# Fitting a nanobody to a mixed acidic and hydrophobic face of VapC

How can a binder cover a surface where carboxylates sit right beside greasy side chains? Hydrophobic groups gain from being buried, while a buried acid needs a partner to replace its water. That was the problem on this helix-and-loop face of the ribonuclease VapC from Campylobacterales. Every structure and binding effect described here was calculated, and none was measured.

The target: MIFVDTCILIEYSKGRIVWTEEEKKDYCISSIVQLEFLVGALNKKELREFNKILKNWNIANIDQDIVELSVELMNRYGLSHGMGVYDAIIAATCMVYDLPLWTHNKKDFKFLDMVLVDR

The starting nanobody, 122 residues long: QVQLVESGGGSVQAGGSLRLSCAASGSLAQINMVGWYRQAPGKQRELVAAIYGQDIPLYADFVKGRFTISRDNAKNTVYLQMNSLKPEDTAVYYCKAGGRQQNGPFSRESYWGQGTQVTVSS

In silico complex, binder last:
């Protein structure tokens, strides 16, 4: 099971990454990534299309443990590494599940003790 | 496969200290998340303390400042130092190794100990 960030999800939605339904089962997103993806919809038609794309995705919800870890990551790395709110929540989610992250922005996560997928 | 065995529980007077140990039968080095949970009679199991990403400790609000979690990968052991114990800390304490597993497809293998009783009398 591999978490993907918003940039990977966008590439999947545009057909730049192609998965079979069986391959898609190996990937998951944080609900913050779901929200960031949906916020990009320009009208109700696109919003319906984006929700269809997310249908049957494995989505990890944000809970109290993830929020508390996100706050701790921000306290540790917010000033020194410019860690953003979305990245803190994504990283905390991966750490709570102890699962790797696939991202094009490895520099934003490489200072953390977590596994990054090299693709 | 990792087996976890807790020790160091027992009875103590309020204000006292205990150190819990969780010995693993295999290597913990590839397991980034470890934690301690507790369950009092009639209550749900609750997180006490965890280490995320090998070295980031977080504590439940009710125990912060009194307890310290640590891990020693060379000894394959996780510790919970419990100071200033209160009667409300009376519970069975469980060690966990591995990320969140419950109720979803997201987890990889995680492991639980069988528990050790902590009893704090006034």
């Amino acid at each position: 099971m591999i978490f993907v960030d918003t940039c990977i999800l966008i590439e999947y939605s545009k057909g730049r990454i192609v998965w079979t339904e069986e391959e898609k089962k190996d990937y998951c997103i944080s609900s913050i990534v779901q929200l960031e993806f949906l916020v990009g919809a320009l009208n109700k038609k696109e919003l319906r299309e984006f929700n269809k794309i997310l249908k049957n995705w494995n989505i990890a919800n944000i809970d109290q443990d993830i929020v508390e870890l996100s706050v701790e990551l921000m306290n540790r790395y917010g000033l020194s590494h410019g860690m953003g709110v979305y990245d803190a929540i994504i990283a905390a989610t991966c750490m709570v599940y102890d699962l790797p992250l696939w991202t094009h922005n490895k520099k934003d996560f490489k200072f953390l003790d977590m596994v990054l997928v090299d693709r | 496969q990792v087996q976890l065995v807790e020790s160091g529980g027992g009875s103590v007077q309020a204000g006292g200290s205990l150190r819990l140990s969780c010995a693993a039968s295999g290597s913990l080095a590839q397991i980034n998340m470890v934690g301690w949970y507790r369950q009092a009679p009639g209550k749900q199991r609750e997180l006490v303390a965890a280490i995320y990403g090998q070295d980031i400790p977080l504590y439940a609000d009710f125990v912060k400042g009194r307890f310290t979690i640590s891990r020693d990968n060379a000894k394959n052991t996780v510790y919970l130092q419990m100071n200033s114990l209160k009667p409300e800390d009376t519970a069975v304490y469980y060690c966990k190794a591995g990320g969140r597993q419950q109720n979803g497809p997201f987890s990889r293998e995680s492991y639980w100990g069988q528990g050790t009783q902590v009893t704090v009398s006034s």

Numbering runs sequentially along each chain, without an antibody scheme. Each candidate carried nanobody substitutions made on the parent, meaning the best design up to then. The first parent had no reliably modelled binding position.

## 1. A29F + I56F + R100Y

Introducing aromatics through A29F + I56F + R100Y was predicted to be helpful, and this candidate became the parent. A defined complex emerged, with Phe56 of CDR2 against the target's Leu69, Met95 and Asp113, and Tyr100 of CDR3 against its Tyr97. Phe29 of CDR1 found no consistent partner. The broad rings plausibly suited these largely hydrophobic patches, although no one substitution could be credited.

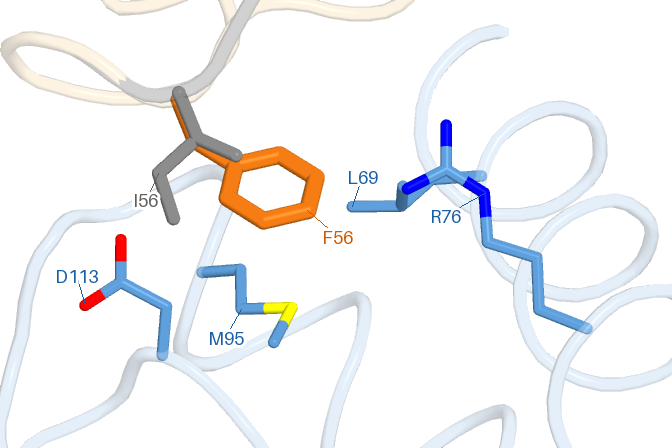
Overlay of I56F near Leu69, Arg76, Met95 and Asp113, with the old side chain gray, the new one orange and target residues blue. Throughout, dashed lines are the polar contacts of just the one model drawn; the text goes by what most predictions agree on, which may be fewer bonds.

## 2. Y52W + F56Y + K96A

With Y52W + F56Y + K96A, predicted affinity fell sharply. In the parent, CDR2's Tyr52 lay against the target's Asp65, Leu69 and Val96, Phe56 covered the neighboring patch, and CDR3's Lys96 formed a salt bridge to Asp65. The candidate had no dependable binding position. Crowding by the larger rings or loss of the charge pair could have been responsible.

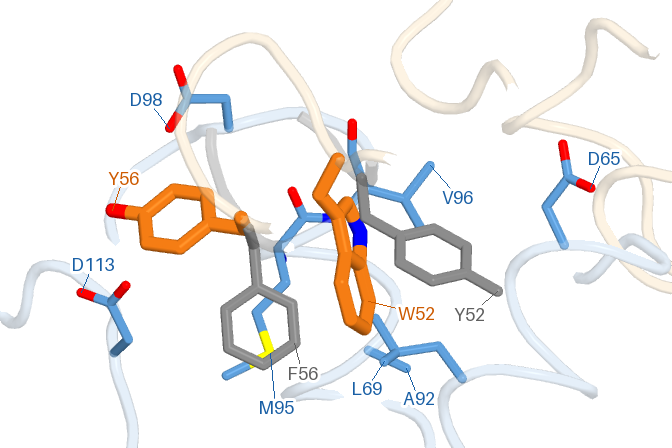
Overlay of Y52W + F56Y near target residues Asp65, Leu69, Met95, Val96 and Asp113.

## 3. N32L + Y52F + F106Y

The candidate N32L + Y52F + F106Y ranked far worse, and its placement became uncertain. Asn32 of CDR1 had touched the target's Val96, while Phe106 of CDR3 had nestled among the target's Phe3, Cys28, Ile59, Ala60 and Tyr97. The substitutions stripped polar groups from positions 32 and 52 and added a hydroxyl at that mostly nonpolar pocket, perhaps misplacing polarity in both regions.

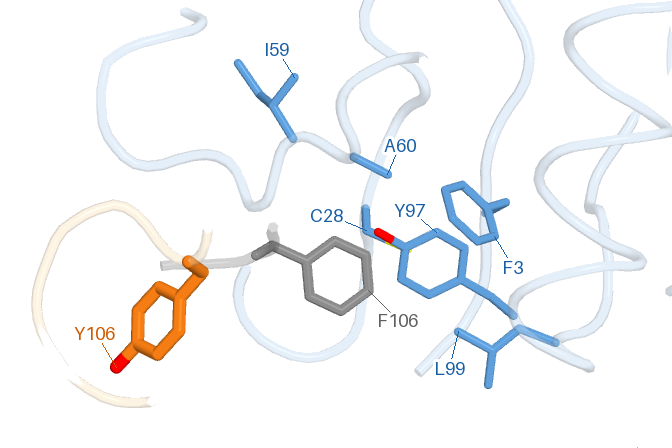
Overlay of F106Y among the target's Phe3, Cys28, Ile59, Ala60, Tyr97 and Leu99.

## 4. Y52K + R108A

Y52K + R108A was computed to be highly unfavorable. The parent's Arg108, in CDR3, had formed salt bridges with the target's Asp63 and Asp65 while leaning on its Val96 and Tyr97. Alanine could do little of this, and lysine at 52 offered charge in place of a ring. No convincing complex remained, suggesting that a positive charge could not simply be moved around this acidic surface.

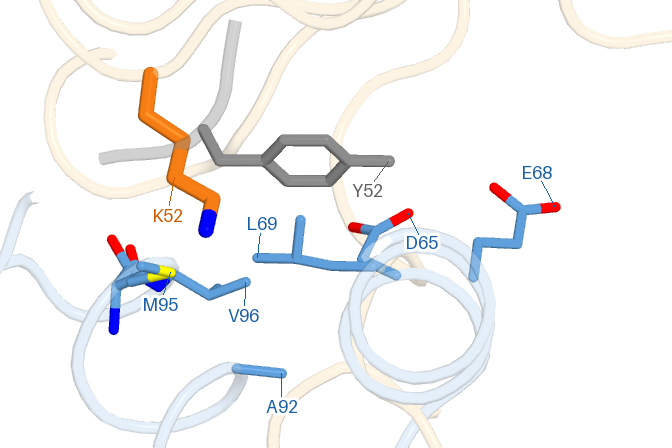
Overlay of Y52K near the target's Asp65, Glu68, Leu69 and Val96.

## 5. F106W + R108K

Predicted binding was much weaker with F106W + R108K, which left no well-defined complex. Both substitutions kept their chemical class. However, tryptophan may have been too large for the pocket that held Phe106, and lysine lacks the flat guanidinium with which Arg108 spanned the target's Asp63 and Asp65.

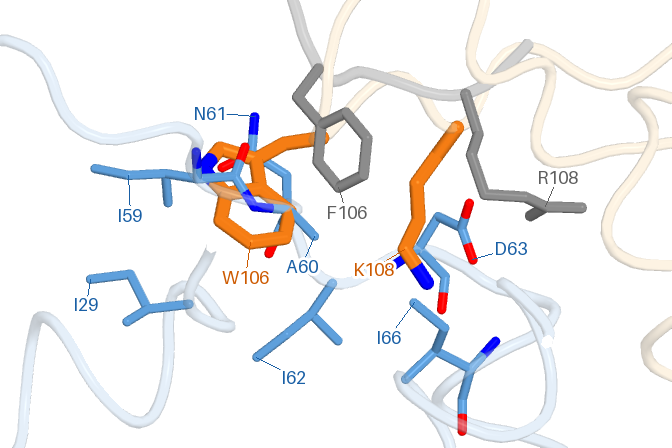
Overlay of F106W + R108K beside target residues Ile59, Ala60, Asn61 and Asp63.

## 6. Y52H + F106M + R108A

The combination Y52H + F106M + R108A was predicted to be very harmful. It put a smaller, more polar ring where Tyr52 had met the target's Leu69 and Val96, replaced the pocket's rigid phenyl with a flexible chain, and removed the arginine. The model could not place the candidate reliably, and any of these losses might have contributed.

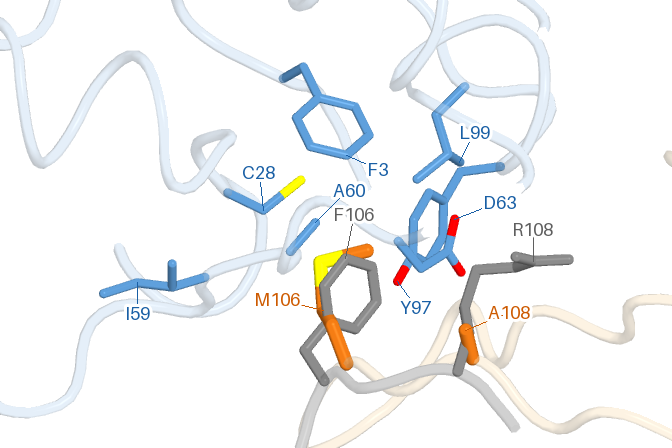
F106M + R108A with the target's Phe3, Cys28, Ile59, Asp63 and Tyr97.

## 7. N32S + F106P + R108S

For N32S + F106P + R108S, predicted affinity dropped steeply and no dependable arrangement was found. Every side chain shrank. Serine at 32 had less reach toward the target's Val96, serine at 108 could not form salt bridges, and proline probably underfilled the pocket while constraining the CDR3 backbone.

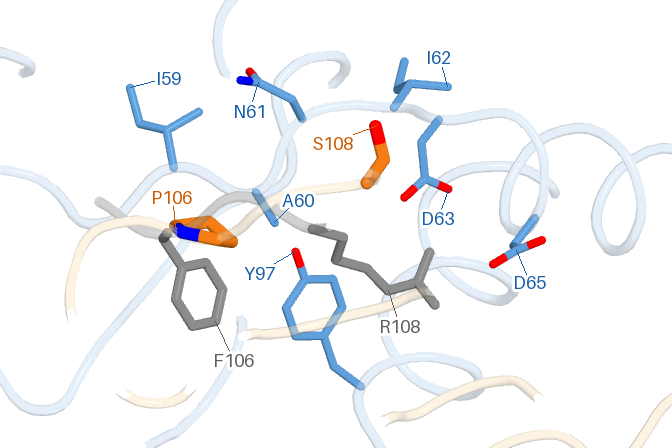
Overlay of F106P + R108S near the target's Ile59, Ala60, Asp63, Asp65 and Tyr97.

## 8. K96E + S107Y + R108V

K96E + S107Y + R108V, all in CDR3, ranked much worse and gave no credible complex. Ser107 had only grazed the target's Tyr97, so the effect of enlarging it was unclear. The charges offered a likelier explanation: both nanobody partners of the target's Asp65 were gone, and one had become an acid that could repel it.

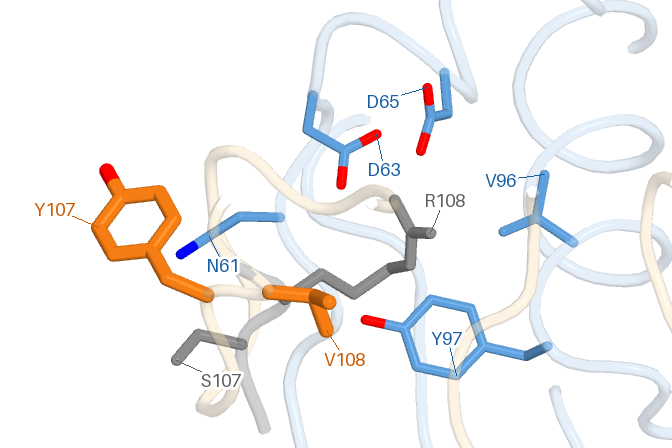
Overlay of S107Y + R108V beside target residues Asp63, Asp65, Val96 and Tyr97.

## 9. Q54N + P57T

In CDR2, Q54N + P57T was computed to be favorable, and both substitutions were carried forward. Gln54 had merely brushed the target's Asp98, whereas Asn54 hydrogen-bonded to the backbone of Asp113. Pro57 had lacked a steady partner, whereas the backbone of Thr57 hydrogen-bonded to the target's Arg76.

These bonds apparently outweighed the contacts lost elsewhere, between the nanobody's Asn32, Tyr52 and Phe106 and the target's Val96, Asp65 and Phe3, respectively.

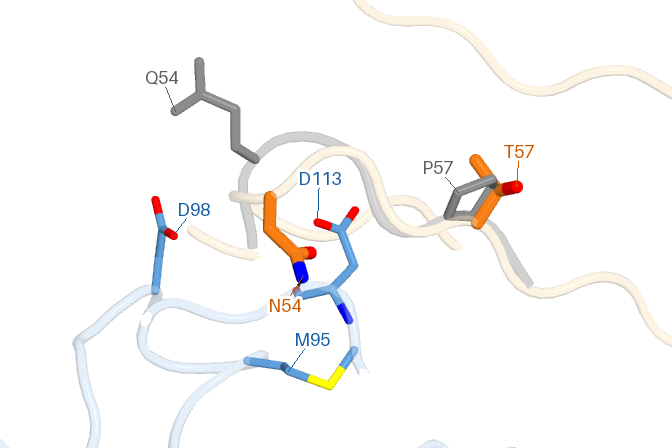
Overlay of Q54N + P57T with the target's Met95, Asp98 and Asp113.

## 10. N54R + G98I + F106P

N54R + G98I + F106P made predicted binding far weaker, with no settled position on the target. It replaced the newly bonded Asn54, added bulk where CDR3's Gly98 had skimmed the target's Asp65, and removed the Phe106 ring. Proline at 106 had also accompanied the large drop in candidate 7, making it a suspect, though an unproven one.

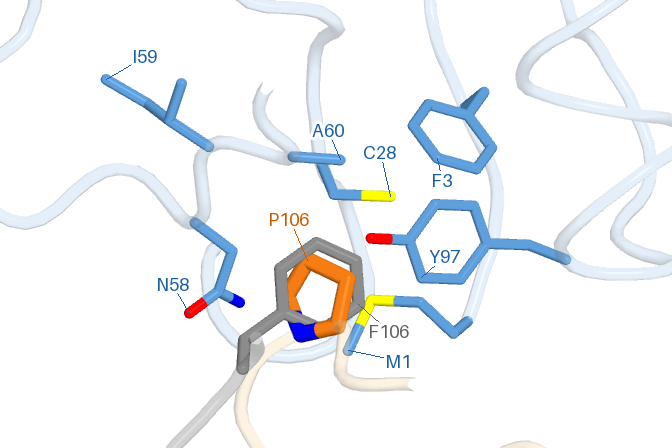
F106P among target residues Met1, Phe3, Cys28, Asn58, Ile59, Ala60 and Tyr97.

## 11. G53I + N54R + L58I

Predicted affinity rose with G53I + N54R + L58I, and this CDR2 variant became the parent. Gly53 had hardly reached the target's Met95 and Asp98, but Ile53 rested against Asp98. Arg54 exchanged the bond to Asp113's backbone for salt bridges with Asp98 and Asp113. At 58, leucine had contacted the target's Leu69 and Glu72, while isoleucine contacted Glu68 and Glu72.

Elsewhere, the nanobody's Asn32 regained contact with the target's Val96 and hydrogen-bonded to its backbone, and Tyr52 bonded to the backbone of Asp65. Asn32 left the target's Tyr97, and Phe56 left its Leu73. Arginine at 54 evidently could suit this acidic edge, so candidate 10 had probably suffered from its other substitutions.

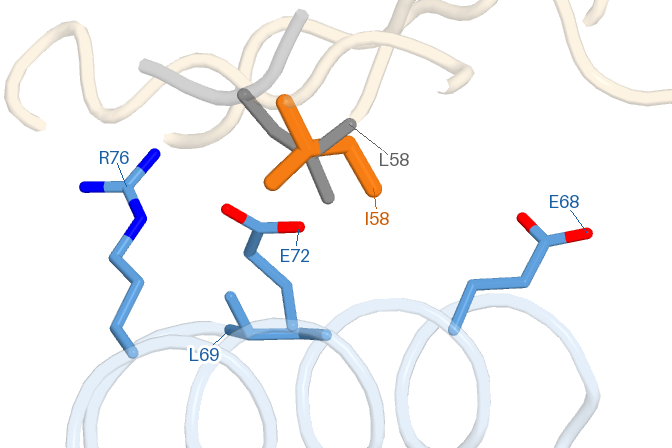
L58I beside the target's Glu68, Leu69, Glu72 and Arg76.

## 12. R54N + I58Y + F106L

R54N + I58Y + F106L was predicted to be strongly harmful, and the complex could no longer be modelled reliably. Asparagine gave up the salt bridges at 54, but an earlier parent had managed with it. Suspicion therefore also fell on the bulky tyrosine beside the target's Glu68 and Glu72, and on leucine, which lacks the flat face of Phe106.

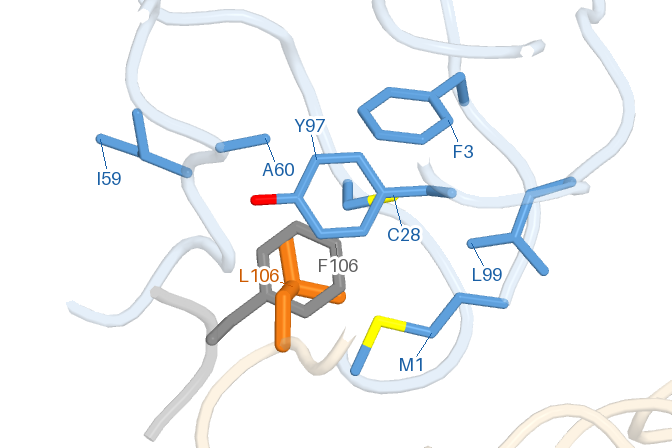
F106L with the target's Phe3, Cys28, Ile59, Ala60, Tyr97 and Leu99.

## 13. Y52P + I58D + F106Y

The candidate Y52P + I58D + F106Y ranked far below the parent and had no clear binding position. Proline removed the ring and hydroxyl of Tyr52, aspartate brought negative charge toward the target's Glu68 and Glu72, and tyrosine again added polarity at the pocket. Each was a plausible liability.

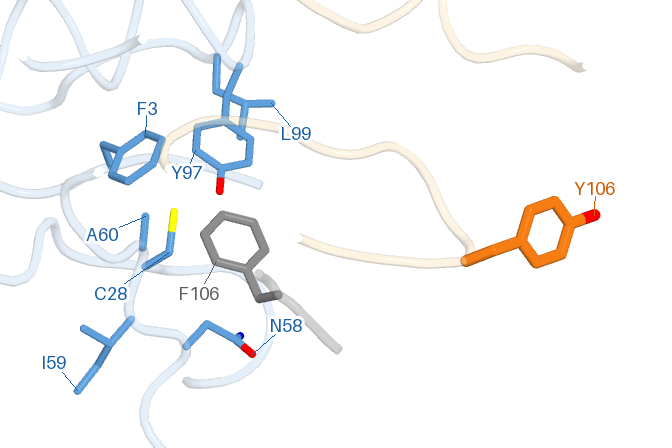
Overlay of F106Y near target residues Phe3, Cys28, Asn58, Ile59, Tyr97 and Leu99.

## 14. I53R + R54V

Shifting the arginine by one position with I53R + R54V was computed to be very unfavorable. Ile53 and Arg54 had both lain against the target's Asp98, with Arg54 also reaching Asp113. Net charge was unchanged, yet no reliable complex formed in the model. Where the charge pointed seemed to matter, although losing the isoleucine may have contributed.

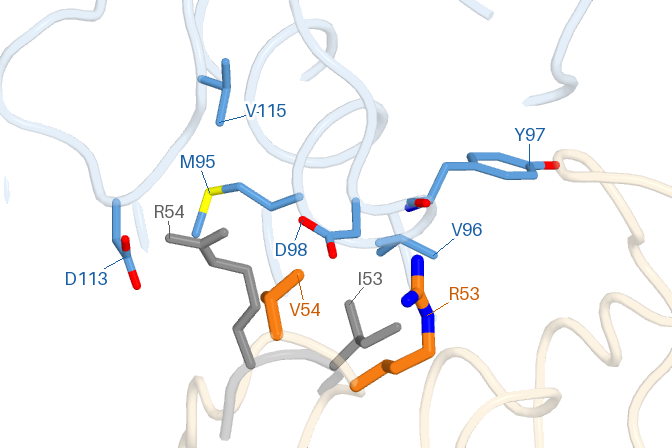
Overlay of I53R + R54V near the target's Met95, Val96, Asp98 and Asp113.

## 15. M33I + Y52F

With M33I + Y52F, predicted binding became much weaker, although the complex stayed defined. In CDR1, Ile33 kept methionine's contact with the target's Asp65 and added Val96. Phe52 still met Leu69 and Val96 but lost both the contact and the hydrogen bond with Asp65. The nanobody's Asn32 also lost its bond to the target's Val96 backbone, and Arg108 fitted less closely against Asp65. The missing hydroxyl may have loosened this network, but M33I could have shared the blame.

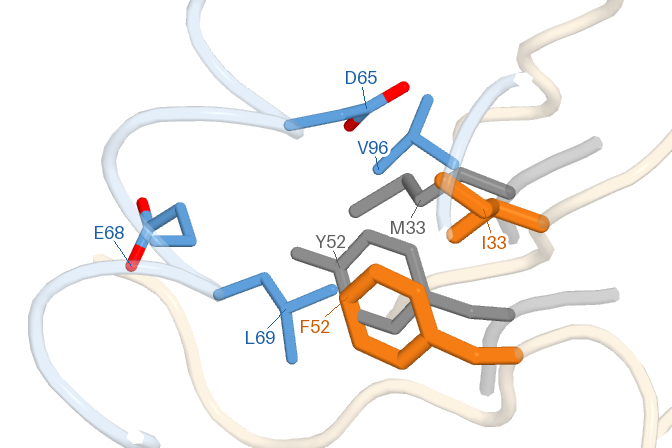
M33I + Y52F with target residues Asp65, Glu68, Leu69 and Val96.

## What the predictions favor on this target

Candidate 11 was the best overall, ranking far above the start with a confidently predicted interface. It differed from the start by A29F + G53I + Q54R + I56F + P57T + L58I + R100Y.

Its sequence: QVQLVESGGGSVQAGGSLRLSCAASGSLFQINMVGWYRQAPGKQRELVAAIYIRDFTIYADFVKGRFTISRDNAKNTVYLQMNSLKPEDTAVYYCKAGGYQQNGPFSRESYWGQGTQVTVSS

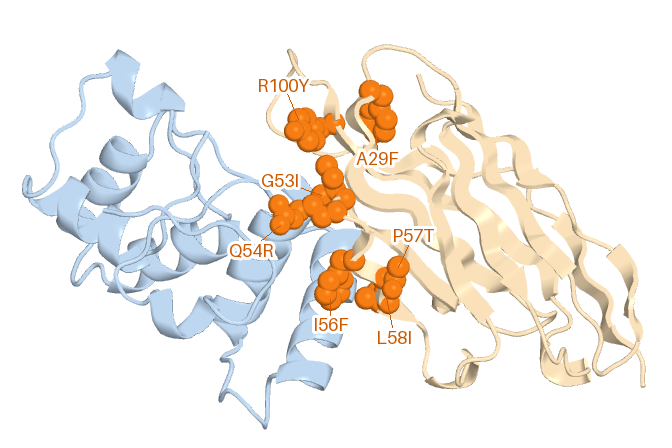
The final complex, with the target pale blue, the nanobody pale orange and side chains that differ from the start as orange spheres.

The predictions favored aromatic rings on the hydrophobic patches: Phe106 in the pocket around the target's Phe3, Cys28 and Ile59, Phe56 over Leu69 and Met95, and Tyr100 against Tyr97. Tyr52 combined nonpolar contact with a hydrogen bond to the target's Asp65 backbone.

They also favored precisely placed cations, with Arg108 at the target's Asp63 and Asp65, Lys96 at Asp65 and Gln64, and Arg54 at Asp98 and Asp113. The nanobody's Ile53 and Ile58 supplied compact contacts, while Asn32, the Thr57 backbone and framework Tyr37 hydrogen-bonded to the target's Val96 backbone, Arg76 and Glu68, respectively.

The changes to avoid, on this evidence, were removing or relocating those cations, adding acids opposite the target's carboxylates, and replacing Tyr52 or Phe106, even with close relatives. Because substitutions always came in groups, these preferences remained inferences about each position.